Editing a nanobody against a Treponema DUF4406 domain-containing protein

The surface this nanobody covers is a mostly helical face of a DUF4406 domain-containing protein from Treponema. It mixes nonpolar side chains, including several leucines and a tryptophan, with charged and polar ones.

Target sequence: MKQLYLCGAVTKNPNYKQDFENARKRLIEADYGVISPVIFCKEDWDWNKCMRKGLEIIARNENLSIALIESEHESKGRDLELSIAKALGLEIKTVDEWVEETK

Starting nanobody (VHH): QLQLVESGGGLVQPGGSLRLSCEASGSLSSDALLAWYRQAPGKQRELVAWILSSGVLAYADSVKGRFTISRDNAKNTVYLQMNSLRPEDTAIYYCAAIQFRDGDYDFHWGKGTPVTVSS

Computed backbone of the complex, before any changes:
Amino acid sequence: MKQLYLCGAVTKNPNYKQDFENARKRLIEADYGVISPVIFCKEDWDWNKCMRKGLEIIARNENLSIALIESEHESKGRDLELSIAKALGLEIKTVDEWVEETK
Amino acid sequence: QLQLVESGGGLVQPGGSLRLSCEASGSLSSDALLAWYRQAPGKQRELVAWILSSGVLAYADSVKGRFTISRDNAKNTVYLQMNSLRPEDTAIYYCAAIQFRDGDYDFHWGKGTPVTVSS
Repeated sequence: MKQLYLCGAVTKNPNYKQDFENARKRLIEADYGVISPVIFCKEDWDWNKCMRKGLEIIARNENLSIALIESEHESKGRDLELSIAKALGLEIKTVDEWVEETK
Repeated sequence: QLQLVESGGGLVQPGGSLRLSCEASGSLSSDALLAWYRQAPGKQRELVAWILSSGVLAYADSVKGRFTISRDNAKNTVYLQMNSLRPEDTAIYYCAAIQFRDGDYDFHWGKGTPVTVSS
């Protein structure tokens, strides 16, 4: 089962929790494993702790791929995660592209 | 104010080795991410390697198995050991510190140290 890390806009995106949950449900239905910051970040964690944990997960999992949640909102966190994922040679596709591959 | 000073660059033959050093002066947070980037002529700056304060590290695919990043917290210094160098590793190498703040982060860059791999 391919593992996908959900990457998307959180800062300045008032709907980020719903965006991530919708993406997760679609990907799980398409038989992917999904790692989502909205799930692994505890309620009492600040943005910095969540960001550091996400970077650690990406850095430690060489078989991880990235599912990008498209948004017009700016997000430094998403941009840093994508930069690192590109440097690691991880496969990056949008949620729609991952779902389409299973059809 | 945080300053990053790189050293150890130079001219080396293909297959050779170099060790880059980057010393941080000023206040460096204990949770900062330290990294090496490089920029070849006519190309965009790209990430080469990084190391979290926890010791977790990662490398760009193009350098895996050849480059090793490490840090010495007592000296506030990050190193890049570059082995089996190839002409395509020719670039200006930059040290970077990524310091996290509430809801944001800042890059701090060194001035760079040039590395040339040529016969």

Every structure and outcome here reflects a computed picture of the interface, with no bench measurement behind it. Residues are numbered sequentially along each chain, without an antibody numbering scheme. All edits are in the binder, and each variant is built on and compared with the parent sequence, meaning the best design so far.

1. The first variant is p.Arg101Lys + p.Asp104Trp, both in CDR3. The backbone of Arg101 hydrogen-bonds to target Asn48, and Asp104 forms a salt bridge with target Lys76. Assessed in the model, this binder underperforms the parent sequence. No reliable bound pose emerges. Trading the carboxylate for a bulky indole is a plausible cause, but the two edits cannot be separated.

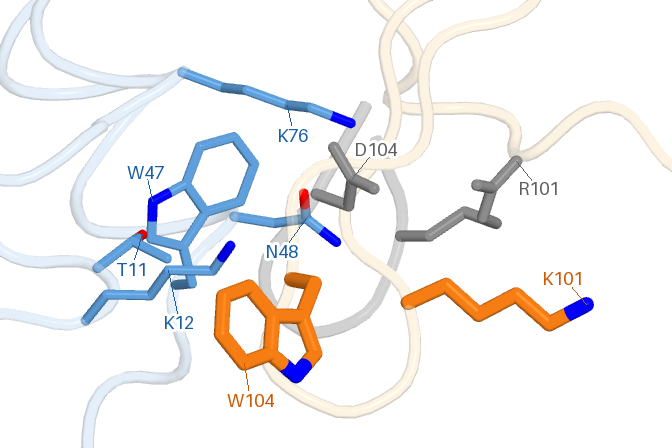
The p.Asp104Trp + p.Arg101Lys edits, with old side chains in gray, new ones in orange, and target Thr11, Lys12, Trp47, Asn48 and Lys76 in blue. Throughout, dashed lines are the polar contacts of just the one model drawn; the text counts only contacts that most of the models share.

2. In p.Val56Ile + p.Arg101Val, the CDR2 valine resting against target Glu56 and Arg60 grows, and the arginine bonded to target Asn48 shrinks. After these edits, the binder is predicted to lose affinity relative to the parent sequence. Its placement is uncertain. A β-branched residue at 101 might bend CDR3 unfavorably, though isoleucine could also be responsible.

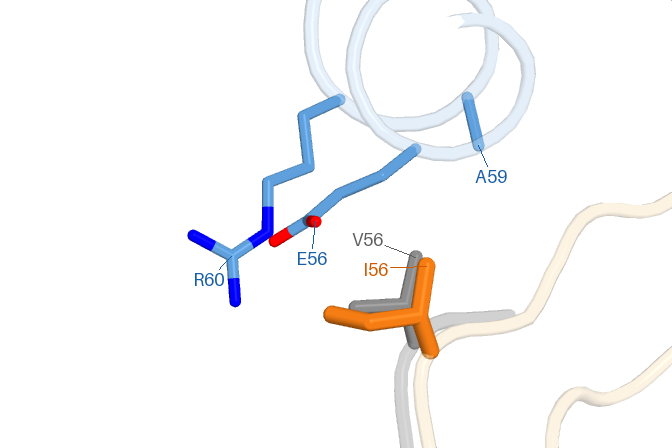
The p.Val56Ile edit beside target Glu56, Ala59 and Arg60.

3. Next is p.Val56Ala + p.Phe100Tyr. Val56 lies against target Glu56 and Arg60, while Phe100 in CDR3 nestles among target Asn48, Met51, Arg52 and Leu55. Given this pair, the variant is expected to fall short of the parent sequence in binding. With no dependable structure, both lost packing at 56 and an awkward hydroxyl at 100 remain possible explanations.

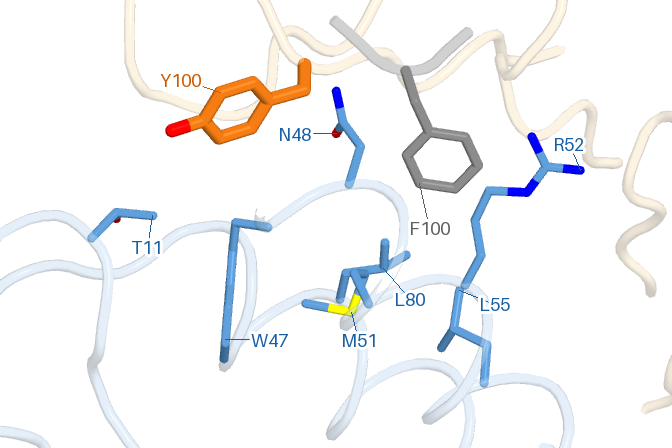
The p.Phe100Tyr edit among target Trp47, Asn48, Met51, Arg52 and Leu55.

4. With p.Tyr59Ile + p.Asp104Lys, the edits reach a CDR2 tyrosine that grazes target Ala87 and Leu88, and the aspartate paired with target Lys76. The thing to know about this combination is that it weakens the predicted interaction. The new contacts are unresolved, but putting lysine opposite lysine probably turns attraction into repulsion.

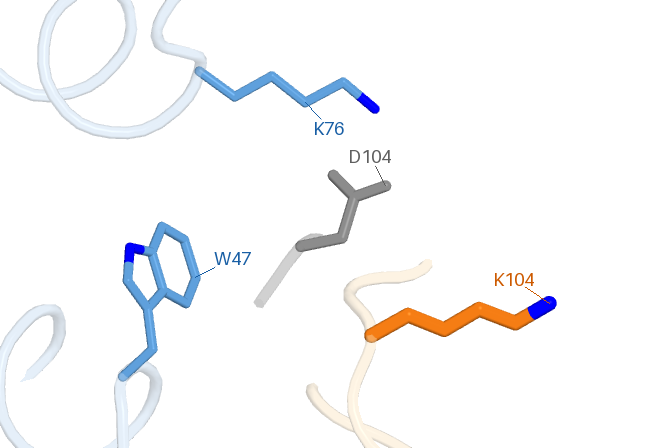
The p.Asp104Lys edit near target Trp47 and Lys76, with the variant laid onto the parent's pose.

5. The single edit p.Tyr105Lys replaces a CDR3 ring that lies on target Lys76 and Leu80 and hydrogen-bonds to the Lys76 backbone. As modelled, the binder does worse than the parent sequence. It cannot be placed with confidence. Lysine likely covers the leucine less well than a ring does, and it brings positive charge toward a positive neighbor.

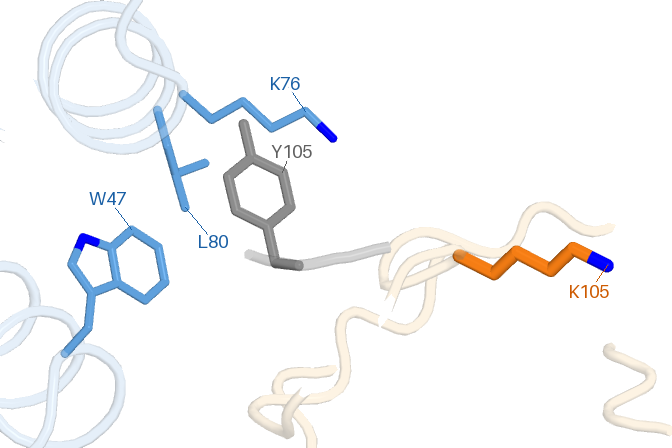
The p.Tyr105Lys edit superimposed on the parent's pose, with target Trp47, Lys76 and Leu80.

6. The pair p.Arg101Val + p.Tyr105Phe changes the residue whose backbone bonds to target Asn48 and removes the hydroxyl that reaches the backbone of target Lys76. After both edits, computed affinity is lower than for the parent sequence. There is no trustworthy pose to inspect, so the cost could come from the valine, the missing hydroxyl or both.

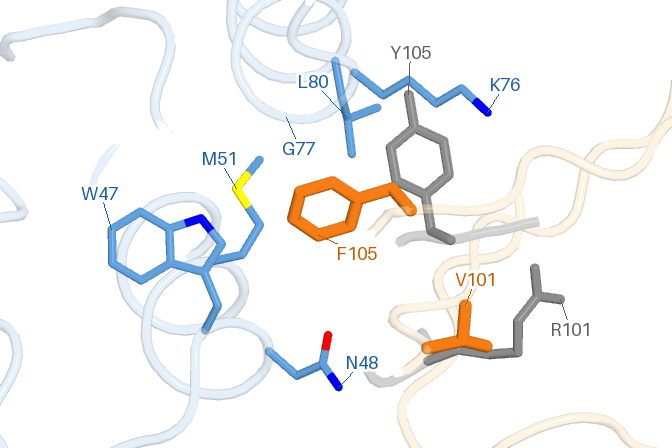
The p.Tyr105Phe + p.Arg101Val edits with target Trp47, Asn48, Lys76 and Leu80.

7. In p.Trp50Gln + p.Arg101Lys, the old residues are a CDR2 tryptophan sitting on target Ile84 and the arginine bonded to target Asn48. Given these edits, the variant is expected to bind less well than the parent sequence. The model settles on no clear arrangement. Glutamine seems a poor substitute for an indole on nonpolar surface, although Lys101 also appears in unsuccessful variant 1.

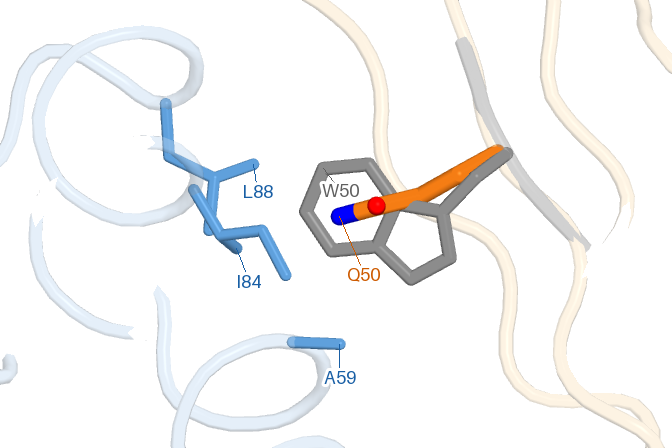
The p.Trp50Gln edit overlaid on the parent's pose, near target Ala59, Ile84 and Leu88.

8. Now take p.Gly103Ser + p.Phe107Glu, both in CDR3. Gly103 brushes target Thr11, Trp47 and Asn48, and Phe107 has no consistent contact. This pair strengthens the predicted interaction and becomes the parent sequence. The Ser103 backbone hydrogen-bonds to target Thr11, while Glu107 finds no steady partner. Elsewhere, binder Asp31 gains a hydrogen bond to target Asn48, and binder Leu52 and Ile98 settle onto target Leu55 and Leu80, respectively. Replacing a flexible glycine may steady the loop, but either edit could contribute.

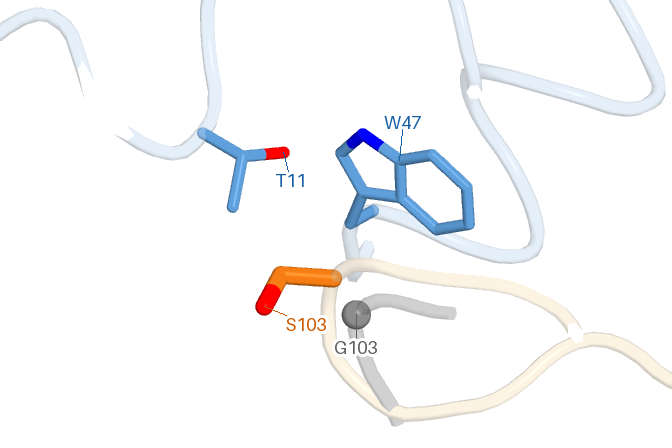
The p.Gly103Ser edit next to target Thr11 and Trp47.

9. The variant p.Val56His + p.Asp102Leu replaces the valine against target Glu56 and Arg60, along with a CDR3 aspartate skimming target Trp47 and Asn48. Assessed computationally, it performs about like the parent sequence, which is kept. His56 has the same neighbors, Leu102 makes only glancing contact, and binder Lys64 gains a salt bridge to target Glu62. Both positions may tolerate these residues, or their effects may cancel.

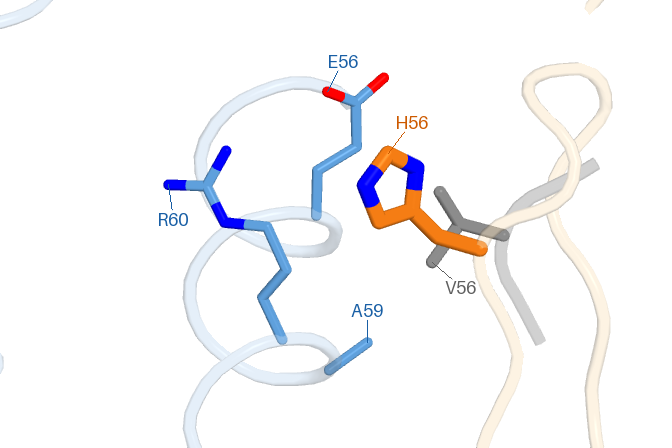
The p.Val56His edit with target Glu56, Ala59 and Arg60.

10. Two tyrosines change in p.Tyr59Leu + p.Tyr105Phe. Tyr59 just reaches target Ala87 and Leu88, and Tyr105 rests on target Lys76 and Leu80, now without its earlier hydrogen bond. After these edits, the binder shows a predicted gain in affinity, and both are carried forward. Leu59 grazes target Leu88. Phe105 keeps the ring contacts and bonds to target Lys76 through its own backbone, while binder Phe100 loses a backbone bond to target Asn48. The hydroxyl appears dispensable here, so variant 6 may have suffered from Val101 or from its different parent.

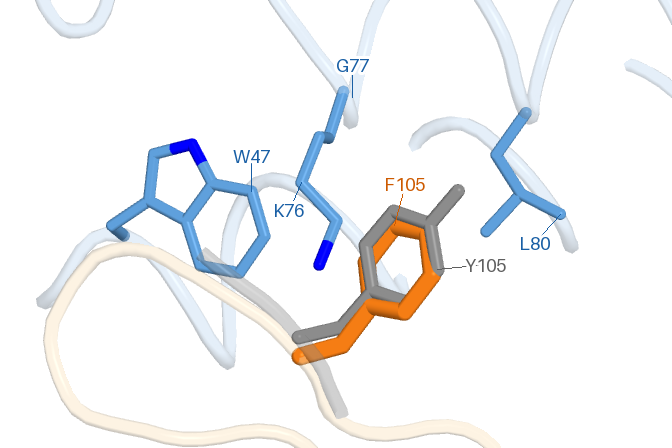
The p.Tyr105Phe edit beside target Trp47, Lys76, Gly77 and Leu80.

11. On its own, p.Asp104Pro replaces the aspartate that lies against target Lys76 and pairs with its charge. Given this edit, the variant is expected to fall far short of the parent sequence. No convincing complex is predicted. Proline removes the charge and restricts the backbone, and either could hurt. The losses in variants carrying tryptophan or lysine here also fit a need for the salt bridge.

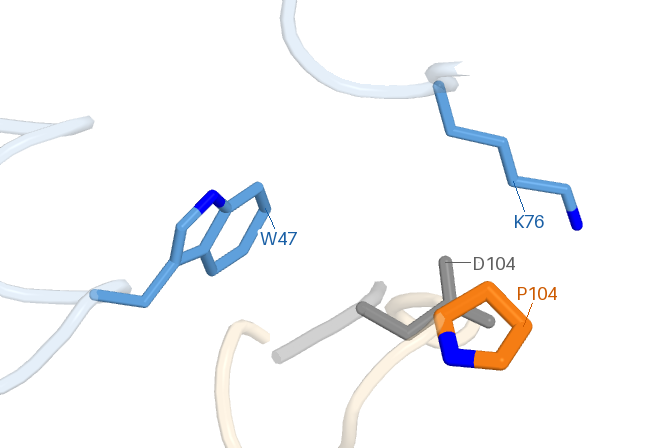
The p.Asp104Pro edit with target Trp47 and Lys76.

12. In p.Leu33Ile + p.Phe100Tyr, the CDR1 leucine only skims target Leu55, whereas Phe100 is surrounded by target Trp47, Asn48, Met51, Arg52 and Leu55. The main point is that this pair greatly weakens the modelled interaction. The pose becomes uncertain. Suspicion falls on the more deeply engaged position 100, though this variant does not isolate it.

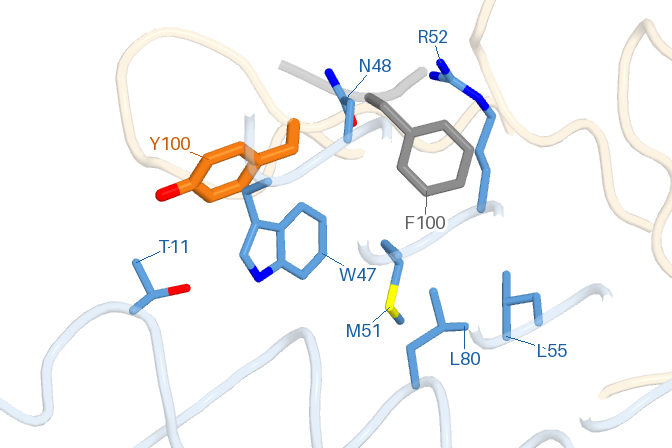
The p.Phe100Tyr edit with target Trp47, Asn48, Met51, Arg52, Leu55 and Leu80.

13. The pair p.Ala58Leu + p.Arg101Val alters a CDR2 alanine touching target Ala59 and Leu88, and an arginine that now only brushes target Trp47 and Asn48. In the prediction, the binder underperforms the parent sequence by a wide margin. Leu58 meets target Ile84 and Leu88, and Val101 grazes target Asn48. Binder Asp61 and Ser103 gain packing on target Leu88 and Trp47, respectively, but binder Ser54 loses its hydrogen bond to target Glu56. These contacts do not explain so large a drop. Bulk at 58 may shift the fit, though every variant with Val101 has also lost ground.

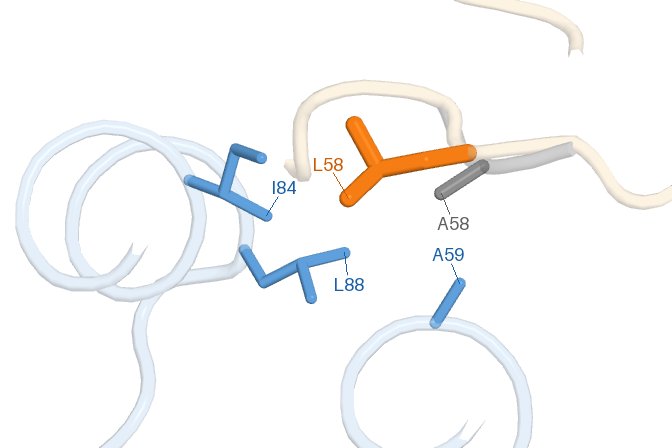
The p.Ala58Leu edit near target Ala59, Ile84 and Leu88.

14. With p.Val56Ile + p.Ser103Asp, the old valine contacts target Glu56 and Arg60, and the serine lightly touches target Thr11 and Trp47. After these edits, predicted affinity falls below that of the parent sequence. Ile56 keeps the same partners, and Asp103 makes a backbone bond to target Thr11 and leans on Trp47. However, binder Asp31 loses its bond to target Asn48, and binder Leu52 and Ser54 lose their hold on target Glu56. Those losses may outweigh the local gains.

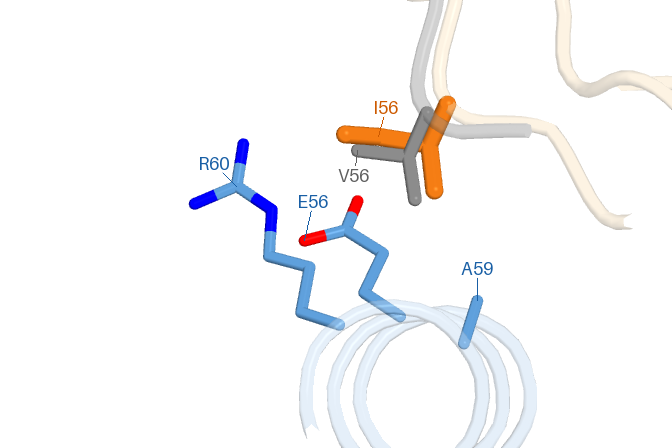
The p.Val56Ile edit facing target Glu56, Ala59 and Arg60.

15. The edits p.Leu59Tyr + p.Ser103Gly restore two starting residues. Leu59 has slight contact with target Leu88, as Ser103 does with target Thr11 and Trp47. Given both reversions, the variant is expected to trail the parent sequence in binding. The restored residues also touch only lightly, and binder Asp31 loses its hydrogen bond to target Asn48. At least one of Leu59 and Ser103 therefore seems useful, perhaps through loop shape.

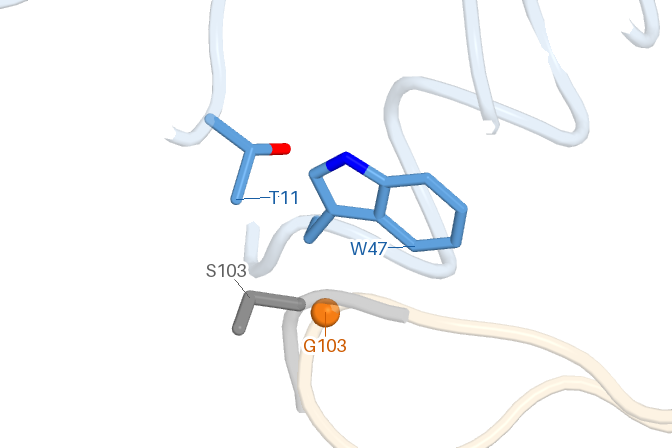
The p.Ser103Gly edit beside target Thr11 and Trp47.

16. Here p.Phe100Tyr comes alone, adding a hydroxyl to the ring held by target Trp47, Asn48, Met51, Arg52 and Leu55. The thing to know is that it sharply weakens the predicted interaction. No credible pose remains. This largely nonpolar site probably lacks room or a hydrogen-bond partner for the hydroxyl, which could also account for variants 3 and 12.

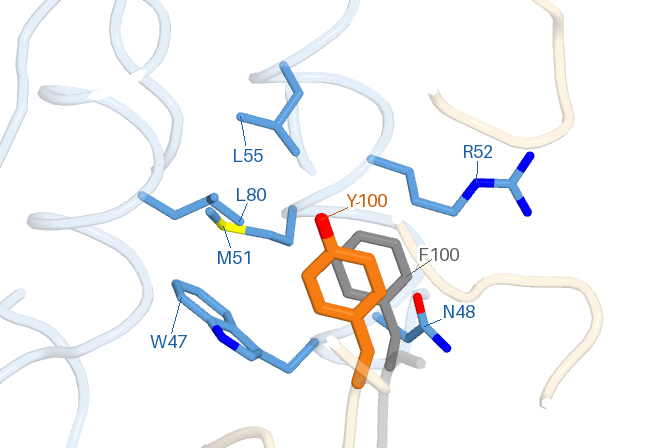
The p.Phe100Tyr edit amid target Trp47, Asn48, Met51, Arg52, Leu55 and Leu80.

17. The edit p.Ala58Gly removes the methyl group touching target Ala59 and Leu88. Assessed in the model, the binder outperforms the parent sequence and replaces it. Gly58 has no consistent contact, but binder Trp50 trades target Leu55 and Ala59 for Ala87 and Leu88, and binder Leu47 picks up target Ser83. The bond from binder Ser54 to target Glu56 disappears, so losing it need not be costly. Less bulk probably lets the neighbors settle differently, consistent with the setback in the Leu58 variant.

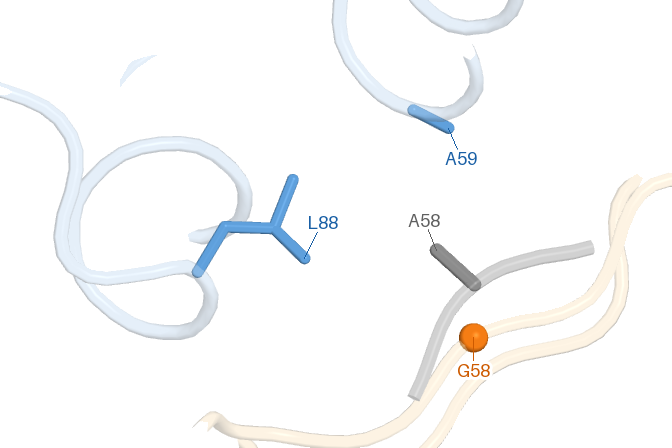
The p.Ala58Gly edit with target Ala59 and Leu88.

18. In p.Phe100Asn + p.Ser103Val, the old ring contacts target Trp47, Asn48, Met51, Arg52, Leu55 and Leu80, with a backbone bond to Asn48, and the serine skims target Thr11 and Trp47. After these edits, the binder shows a large predicted loss in affinity. Its position cannot be established. A small polar asparagine is unlikely to fill the ring's site, although Val103 may add to the damage.

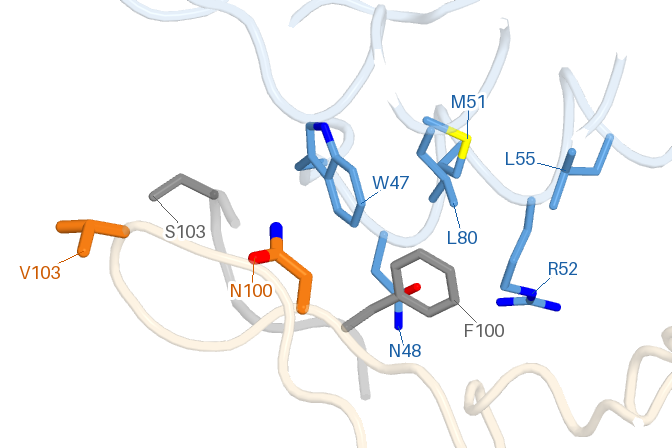
The p.Phe100Asn + p.Ser103Val edits with target Trp47, Asn48, Met51, Arg52, Leu55 and Leu80.

The best design overall is variant 17, which carries p.Ala58Gly + p.Tyr59Leu + p.Gly103Ser + p.Tyr105Phe + p.Phe107Glu. It is predicted to bind far better than the starting nanobody, though confidence in its modelled interface is only moderate.

Final sequence: QLQLVESGGGLVQPGGSLRLSCEASGSLSSDALLAWYRQAPGKQRELVAWILSSGVLGLADSVKGRFTISRDNAKNTVYLQMNSLRPEDTAIYYCAAIQFRDSDFDEHWGKGTPVTVSS

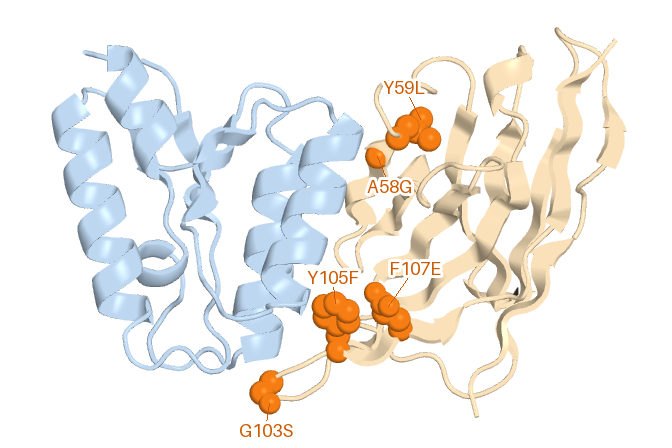
The whole final complex, with the target in pale blue, the binder in pale orange, and side chains that differ from the start as orange spheres.

For this target, the predictions favor a CDR3 with phenylalanine at 100, seated among target Trp47, Met51, Leu55 and Leu80. They also favor aspartate at 104 opposite target Lys76, and an aromatic ring at 105 over target Lys76 and Leu80, where phenylalanine suffices in the later designs. Binder Ser103, Glu107 and Leu59 belong to favorable combinations, but none is tested alone.

On the neighboring patch, the predictions favor nonpolar binder Leu47 and Trp50 covering the region around target Ile84, Ala87 and Leu88, with glycine at 58 apparently leaving them room. Polar contacts complete the modelled interface, although no edit tests them: binder Asp31 pairs with target Arg52 and Asn48, binder Lys64 with target Glu62, and the binder Asp61 backbone with that of target Ala87.

The clearest things to avoid, each predicted to hurt as a single edit, are tyrosine at 100, proline at 104 and lysine at 105. Paired edits also argue, less directly, against asparagine at 100, tryptophan or lysine at 104, glutamine at 50, isoleucine at 56, leucine at 58, and valine or lysine at 101.